Side-chain recognition of a TfoX N-terminal domain-containing protein

The target is a TfoX N-terminal domain-containing protein from Microbacteriaceae, and the sequence shown may be just one domain of it. Its site is formed by two helical stretches and a short, acidic piece of loop.

Target sequence: MVSSVAATESYENLAVLMRDEEGVAVTGDGLTVHGTVFAFLDGDDLVVELPAARGADLQERGIARAHAAEGSPARDWVRVDDQQLWPELAGEAHTFVGEPAVGGDS

Starting binder, an 84-residue miniprotein: SEEERRRINLEKLKELKEKLDEIAKEIKEKGGPDEEAVKREVRRLIEEYLPYLNMFMLALLAYKYRKYPAIYEAVKEIMEEVSQ

Predicted starting complex, target first:
Amino acid sequence: MVSSVAATESYENLAVLMRDEEGVAVTGDGLTVHGTVFAFLDGDDLVVELPAARGADLQERGIARAHAAEGSPARDWVRVDDQQLWPELAGEAHTFVGEPAVGGDS
Amino acid sequence: SEEERRRINLEKLKELKEKLDEIAKEIKEKGGPDEEAVKREVRRLIEEYLPYLNMFMLALLAYKYRKYPAIYEAVKEIMEEVSQ
Repeated sequence: MVSSVAATESYENLAVLMRDEEGVAVTGDGLTVHGTVFAFLDGDDLVVELPAARGADLQERGIARAHAAEGSPARDWVRVDDQQLWPELAGEAHTFVGEPAVGGDS
Repeated sequence: SEEERRRINLEKLKELKEKLDEIAKEIKEKGGPDEEAVKREVRRLIEEYLPYLNMFMLALLAYKYRKYPAIYEAVKEIMEEVSQ
């Protein structure tokens, strides 16, 4: 999906700020925390992985939309086209995906 | 050109971020500075950069510095003023 100039620029600005957060790298696949993608740009949407309840709530409120799978979709991926929400939701995704794995629970 | 303007704005955002990081570092290392004085300093700094910023960039800064009340509040106040 082709991204608009405006969405690409906003995502680039987001990446500049997010790369300072714990464990974050900017890659061709998206923003990663410890190597795992938590957010990426697709068209004019920021696609983020959130806790299931959070993603469902955002969809119910009409704030986000389900991300159509391209094979094995994360069940909690949602699409957000309102750029004003990108910083907060990217931050929530960073925290969620960056949490210690099973066996490392805290 | 429009692309050149976009590049300049991105560089200004990076400059502002670096300066805000210095202020945040001072807050963290020295503890307990006069928060109202810090907020005024941050507001003046952001106002200097305002011609290069848009609402999205301000929202990014608010999020990034959300754990530093003097910085966060300064950004939020400017966001509200710009949105009027």

One stretch of the target presents E9, S10, N13, L14, V16 and L17, followed by D20 and E21 in the loop. The other presents Q83, Q84, W86, P87, E88 and G91. The binder's helix 1 lies against the first stretch, while its helix 3 spans both.

All structures are computed, and every effect comes from comparing predicted interfaces, not from measurement. Each design makes one swap in the template, the best binder so far. Swaps always name binder residues.

1. V42→A appears inconsequential for predicted binding. The position lies in the binder's helix 2, where neither valine nor alanine keeps a steady contact with the target. The template stays as it is.

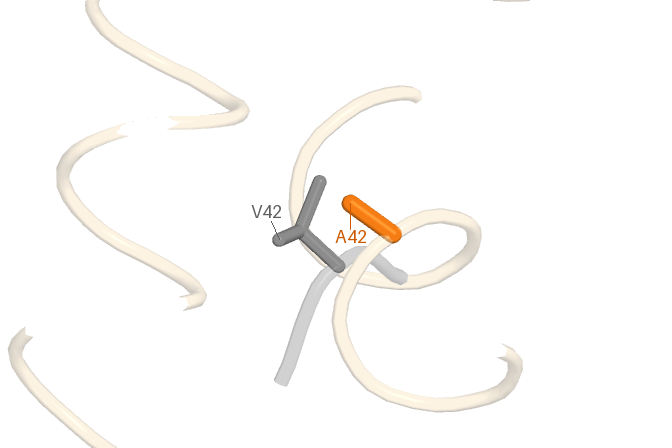
V42→A, with no target residue near enough to draw; close-ups show the old side chain in gray, the new in orange and target residues in blue. These views use one predicted model apiece and draw its polar contacts as dashes; the description keeps to bonds found in a majority of the models.

2. If F56→M is made, the binder is predicted to bind worse. In helix 3, phenylalanine rests against the target's S10, N13, Q83, W86 and P87, bridging both stretches. Methionine gives up N13 and reaches target L14, while binder M55 picks up target Q84. A flexible chain probably fills this space less well than a flat, rigid ring, and F56 is kept.

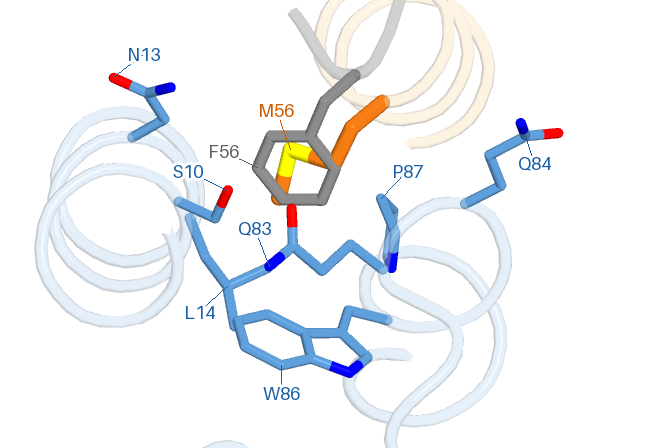
F56→M among target S10, N13, L14, Q83, W86 and P87.

3. Carrying L13→R, the binder is impaired in predicted binding relative to the template. This helix 1 leucine lies against target N13 and L17, whereas arginine finds no lasting partner. Binder L10, K14 and K17 also lose packing contacts, although M55 and A59 gain some on the other stretch. A charged group seems to unsettle helix 1 here, and the leucine stays.

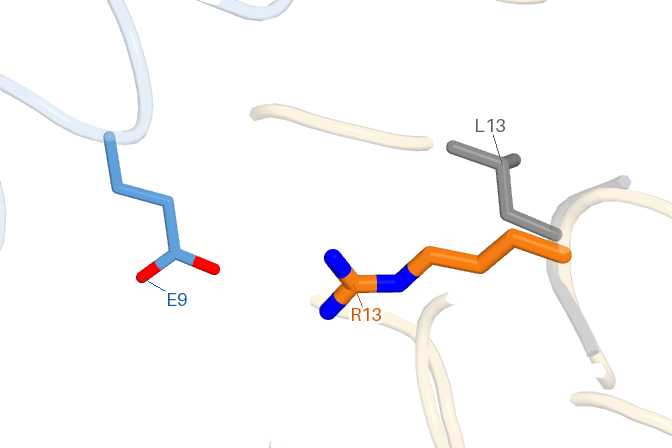
L13→R near target E9, with the old binder laid onto the new pose.

4. With K17→V introduced, the predicted affinity falls steeply. The helix 1 lysine does two jobs: its hydrocarbon stem lies on target L17, and its amino group forms a salt bridge with target D20. Valine is short and uncharged, but the variant cannot be placed with confidence, so its contacts are unknown. The swap is dropped.

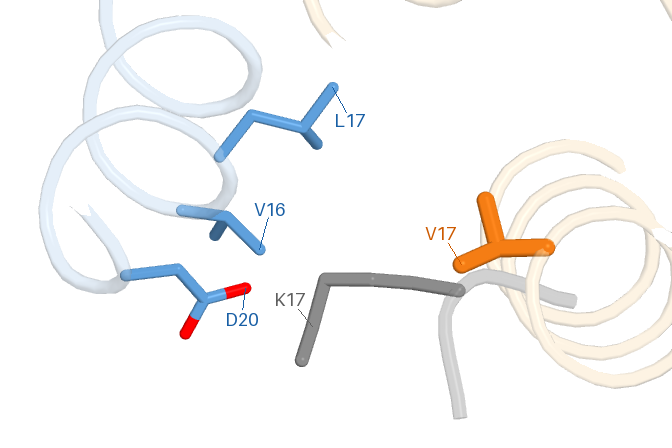
K17→V beside target V16, L17 and D20.

5. The K17→R variant is predicted to bind far worse. Arginine preserves the salt bridge with target D20 but no longer lies against target L17. Positive charge alone therefore seems insufficient, and the fit of the lysine stem may matter as well. The template retains K17.

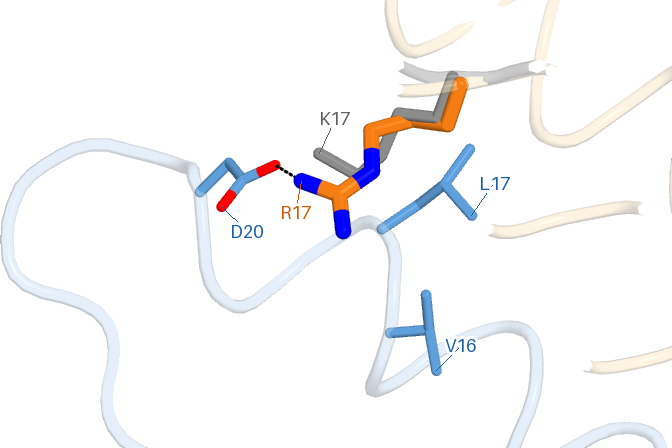
K17→R beside target V16, L17 and D20.

6. Taken alone, the K64→M variant is expected to bind less tightly than the template. From helix 3, this lysine also touches target L17 and pairs with target D20. Methionine does neither, settling against target E21, and binder L13 loses target N13. An unfavorable approach of binder D21 to target D20 disappears, but apparently this does not repay the losses. K64 remains.

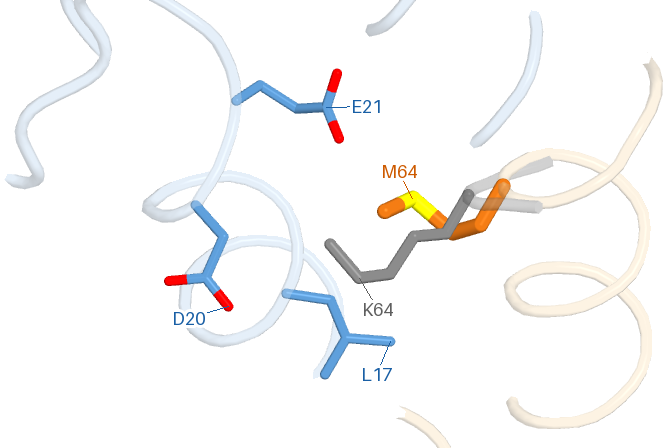
K64→M with target L17, D20 and E21.

7. F56→R appears severely detrimental to predicted binding. No reliable pose emerges to compare with that of the phenylalanine. A plausible reading is that a charged side chain is costly to bury beside target W86 and P87, where an uncharged ring fits. The swap is discarded.

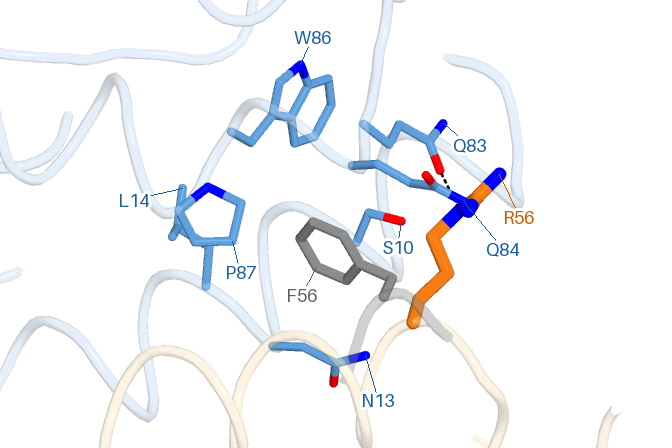
F56→R among target S10, N13, Q83, W86 and P87.

8. If L60→V is made, the binder is expected to bind much worse. Leucine reaches from helix 3 to target N13, L14, L17 and P87, and valine keeps only L17 and P87. Lost contact need not be the whole cause, since valine branches close to the backbone and can sit awkwardly in a helix. The template is unchanged.

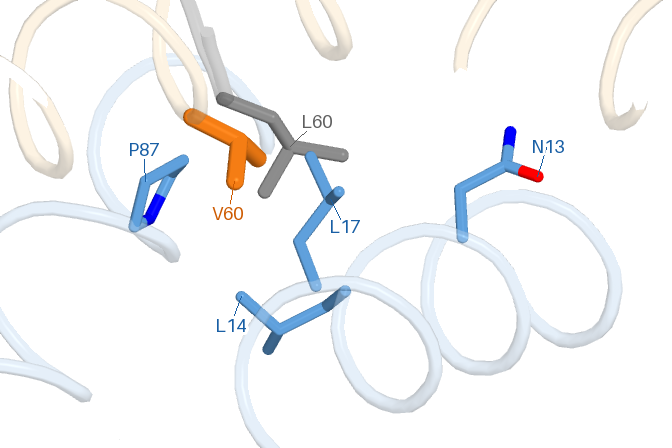
L60→V facing target N13, L14, L17 and P87.

9. Carrying E29→S, the binder is weaker than the template in predicted binding. Neither residue at this helix 1 position holds a contact with the target, though binder L13 loses its hold on target N13. The contacts offer no direct explanation; serine's lower preference for helices may contribute. E29 stays.

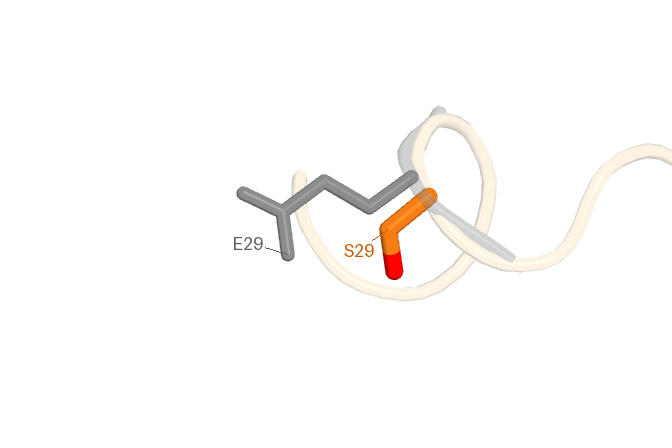
E29→S, with the old binder laid onto the new pose and no target residue near enough to draw.

10. With A59→I introduced, the predicted affinity rises. Alanine in helix 3 only grazes target Q84 and P87, whereas isoleucine packs against both. The larger hydrophobic side chain probably fills a gap beside the proline ring. This design becomes the template.

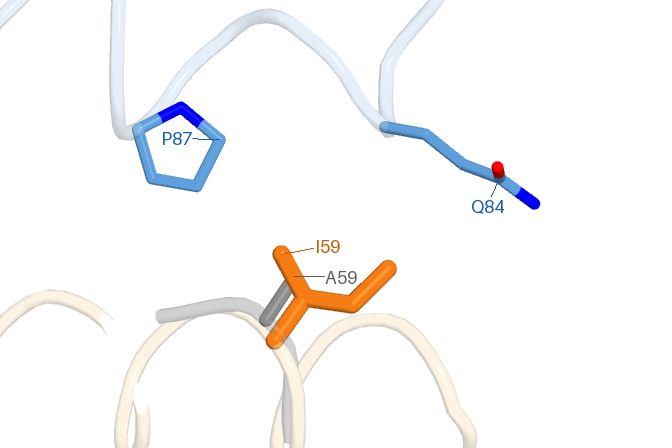
A59→I against target Q84 and P87.

11. The K17→I variant binds worse in the prediction. Isoleucine merely brushes target V16 and D20, giving up both the salt bridge and the packing on target L17, which binder L13 also loses. Together with the valine and arginine results, this suggests that the position needs lysine's combination of a slender stem and a charged tip. K17 is kept.

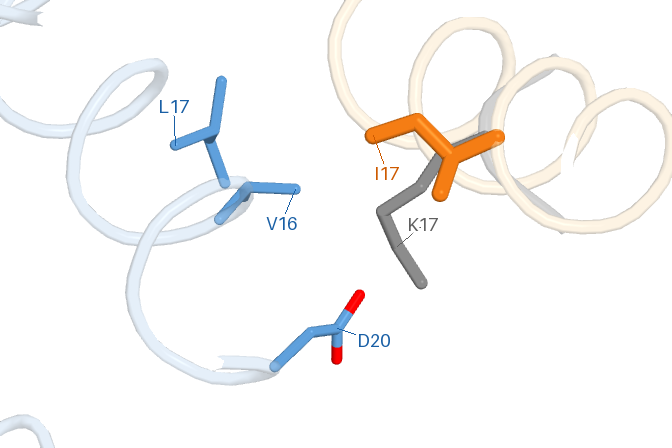
K17→I beside target V16, L17 and D20.

12. Taken alone, the K14→I variant is expected to bind more tightly than the template. Both side chains reach from helix 1 to target V16, so the gain involves no new partner. This lysine has no salt bridge to lose, and isoleucine presumably offers the valine a firmer nonpolar surface. The swap joins I59 in the template.

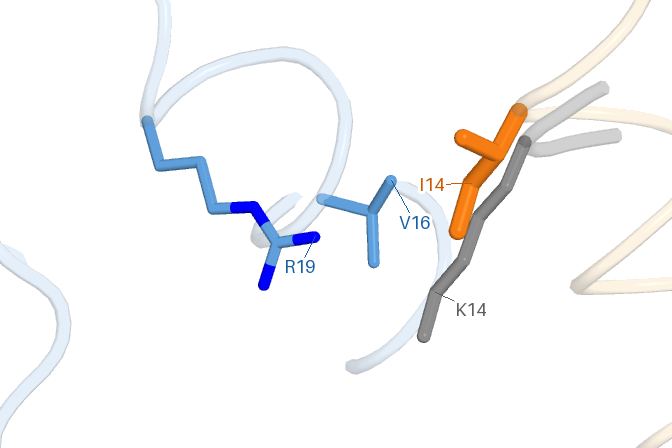
K14→I near target V16 and R19.

13. F56→Y appears detrimental to predicted binding. Tyrosine adds a hydrogen bond to the backbone of target S10 and still touches S10, Q83, W86 and P87. However, it loses target N13, as do binder L10 and M57. Accommodating the hydroxyl may shift the ring and its neighbors at a cost greater than the new bond repays. Phenylalanine stays.

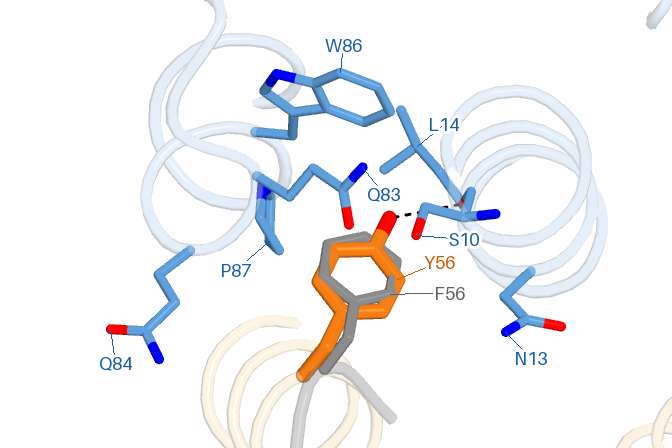
F56→Y among target S10, N13, Q83, W86 and P87.

14. If Y63→R is made, the binder is predicted to bind about equally well. The helix 3 tyrosine covers target P87, E88 and G91. Arginine still touches P87, hydrogen-bonds to its backbone and forms a salt bridge with E88. It loses G91, however, and binder K64 loses a salt bridge that the template makes with target E21. Gains and losses may cancel, and Y63 is retained.

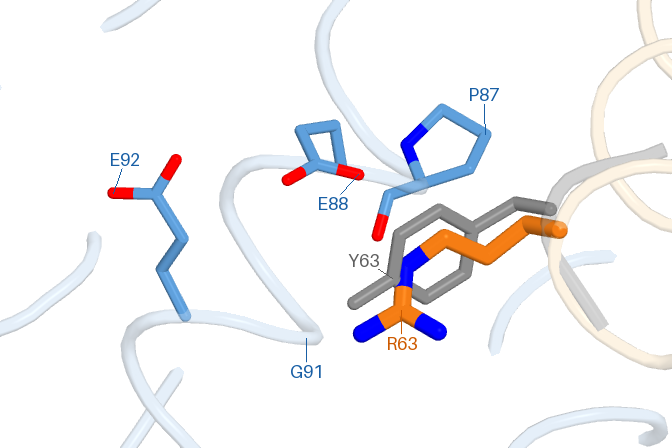
Y63→R over target P87, E88, G91 and E92.

15. Carrying L60→A, the binder is improved in predicted binding over the template. Of leucine's partners on the target, alanine keeps only P87, but its neighbors make up ground. Binder F56 gains target L14, binder L61 reaches target L17, and binder K64 hydrogen-bonds to the backbone of that L17. A small, helix-favoring residue may let helix 3 settle in a way that branched valine does not. Valine was tried before I14 and I59 were present, so the comparison is imperfect. A60 enters the template.

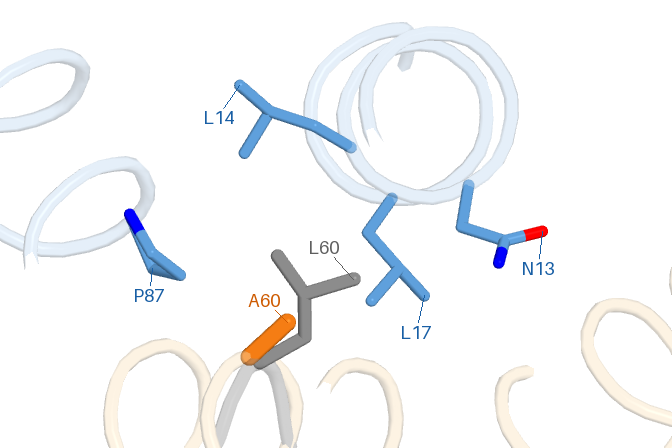
L60→A facing target N13, L14, L17 and P87.

16. With Y63→E introduced, the predicted affinity holds steady. Glutamate touches target P87 and E88 but not G91. Even a negative charge near E88 carries no evident penalty, perhaps because the tip can point into water. The template keeps its tyrosine.

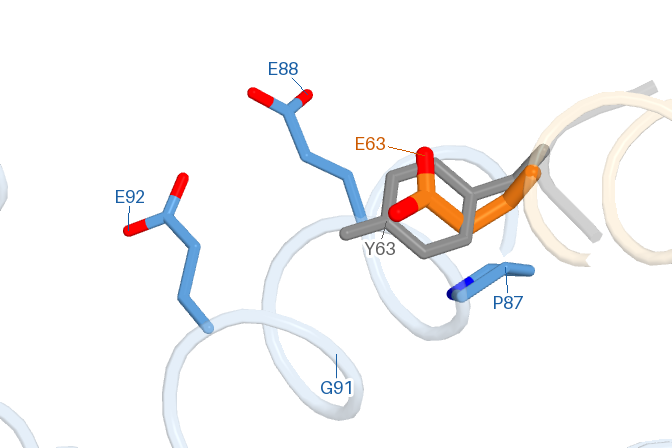
Y63→E over target P87, E88, G91 and E92.

17. The Y63→K variant is predicted to bind about as well as the template. Lysine likewise rests on target P87 and E88 and misses G91. Elsewhere, binder R66 pairs with target E88 and binder R6 touches target V5, without net benefit. Charge of either sign seems to matter little at position 63, and the swap is not adopted.

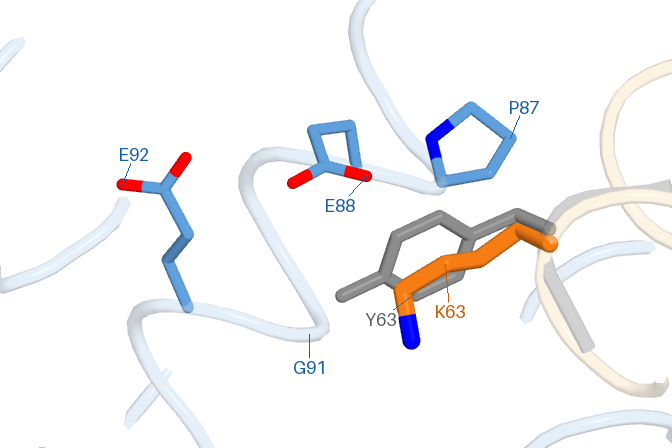
Y63→K over target P87, E88, G91 and E92.

18. Taken alone, the Y63→T variant is expected to bind about as tightly as the template. Threonine retains only target P87, the one partner shared by every residue tried here. The tyrosine's contacts with target E88 and G91 thus seem dispensable, though nothing is gained by removing them, and Y63 stays.

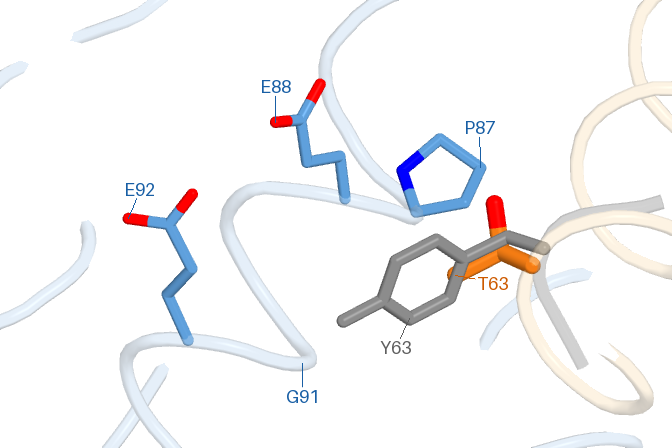
Y63→T over target P87, E88, G91 and E92.

19. M57→K appears inconsequential for predicted binding. Lysine in helix 3 lies against target N13 just as methionine does, probably through its similarly long stem. A new salt bridge between binder R6 and target E9 brings no clear advantage, and the template keeps M57.

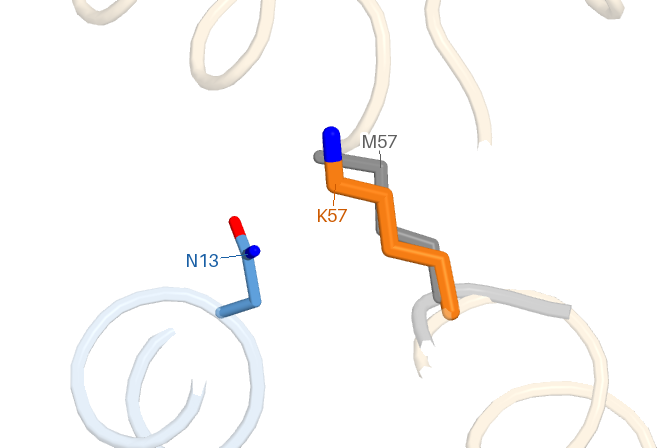
M57→K beside target N13.

The best design overall carries K14→I/A59→I/L60→A. It is predicted to bind far better than the starting binder, and its interface is modelled with confidence.

Final binder: SEEERRRINLEKLIELKEKLDEIAKEIKEKGGPDEEAVKREVRRLIEEYLPYLNMFMLIALAYKYRKYPAIYEAVKEIMEEVSQ

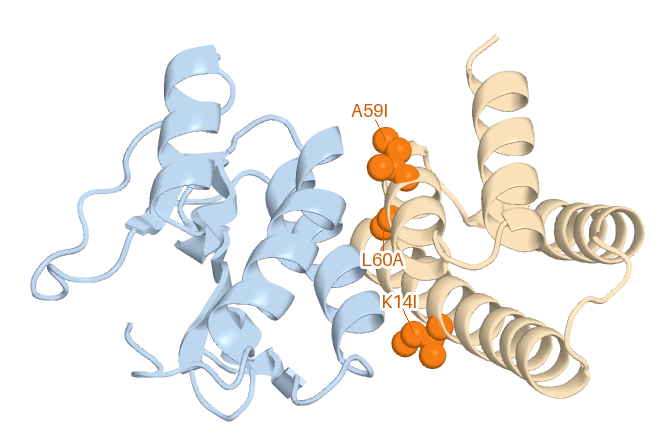
The final complex, with the target in pale blue, the binder in pale orange and the side chains changed by K14→I/A59→I/L60→A as orange spheres.

On this target, the predictions favor nonpolar packing across both helical stretches, with lysines facing the acidic loop. Helix 3 does best with phenylalanine at 56, reaching from target S10, N13 and L14 to W86 and P87, and with isoleucine at 59 against target Q84 and P87. In that setting, alanine is preferred to leucine at 60. Helix 1 does best with leucine at 13 against target N13 and L17, and isoleucine at 14 against target V16. Binder positions 17 and 64 both favor lysine, whose stem covers target L17 while its charge meets target D20.

The predictions argue against arginine at binder positions 13, 17 and 56, branched hydrophobic residues at 17, methionine at 56 or 64, tyrosine at 56, valine at 60 and serine at 29. Position 63 tolerates varied side chains, while 42 accepts alanine and 57 accepts lysine. An added hydrogen bond or salt bridge is not in itself enough to improve predicted binding, and the favored swaps are those that seem to refine the nonpolar fit while leaving the existing charge pairs intact.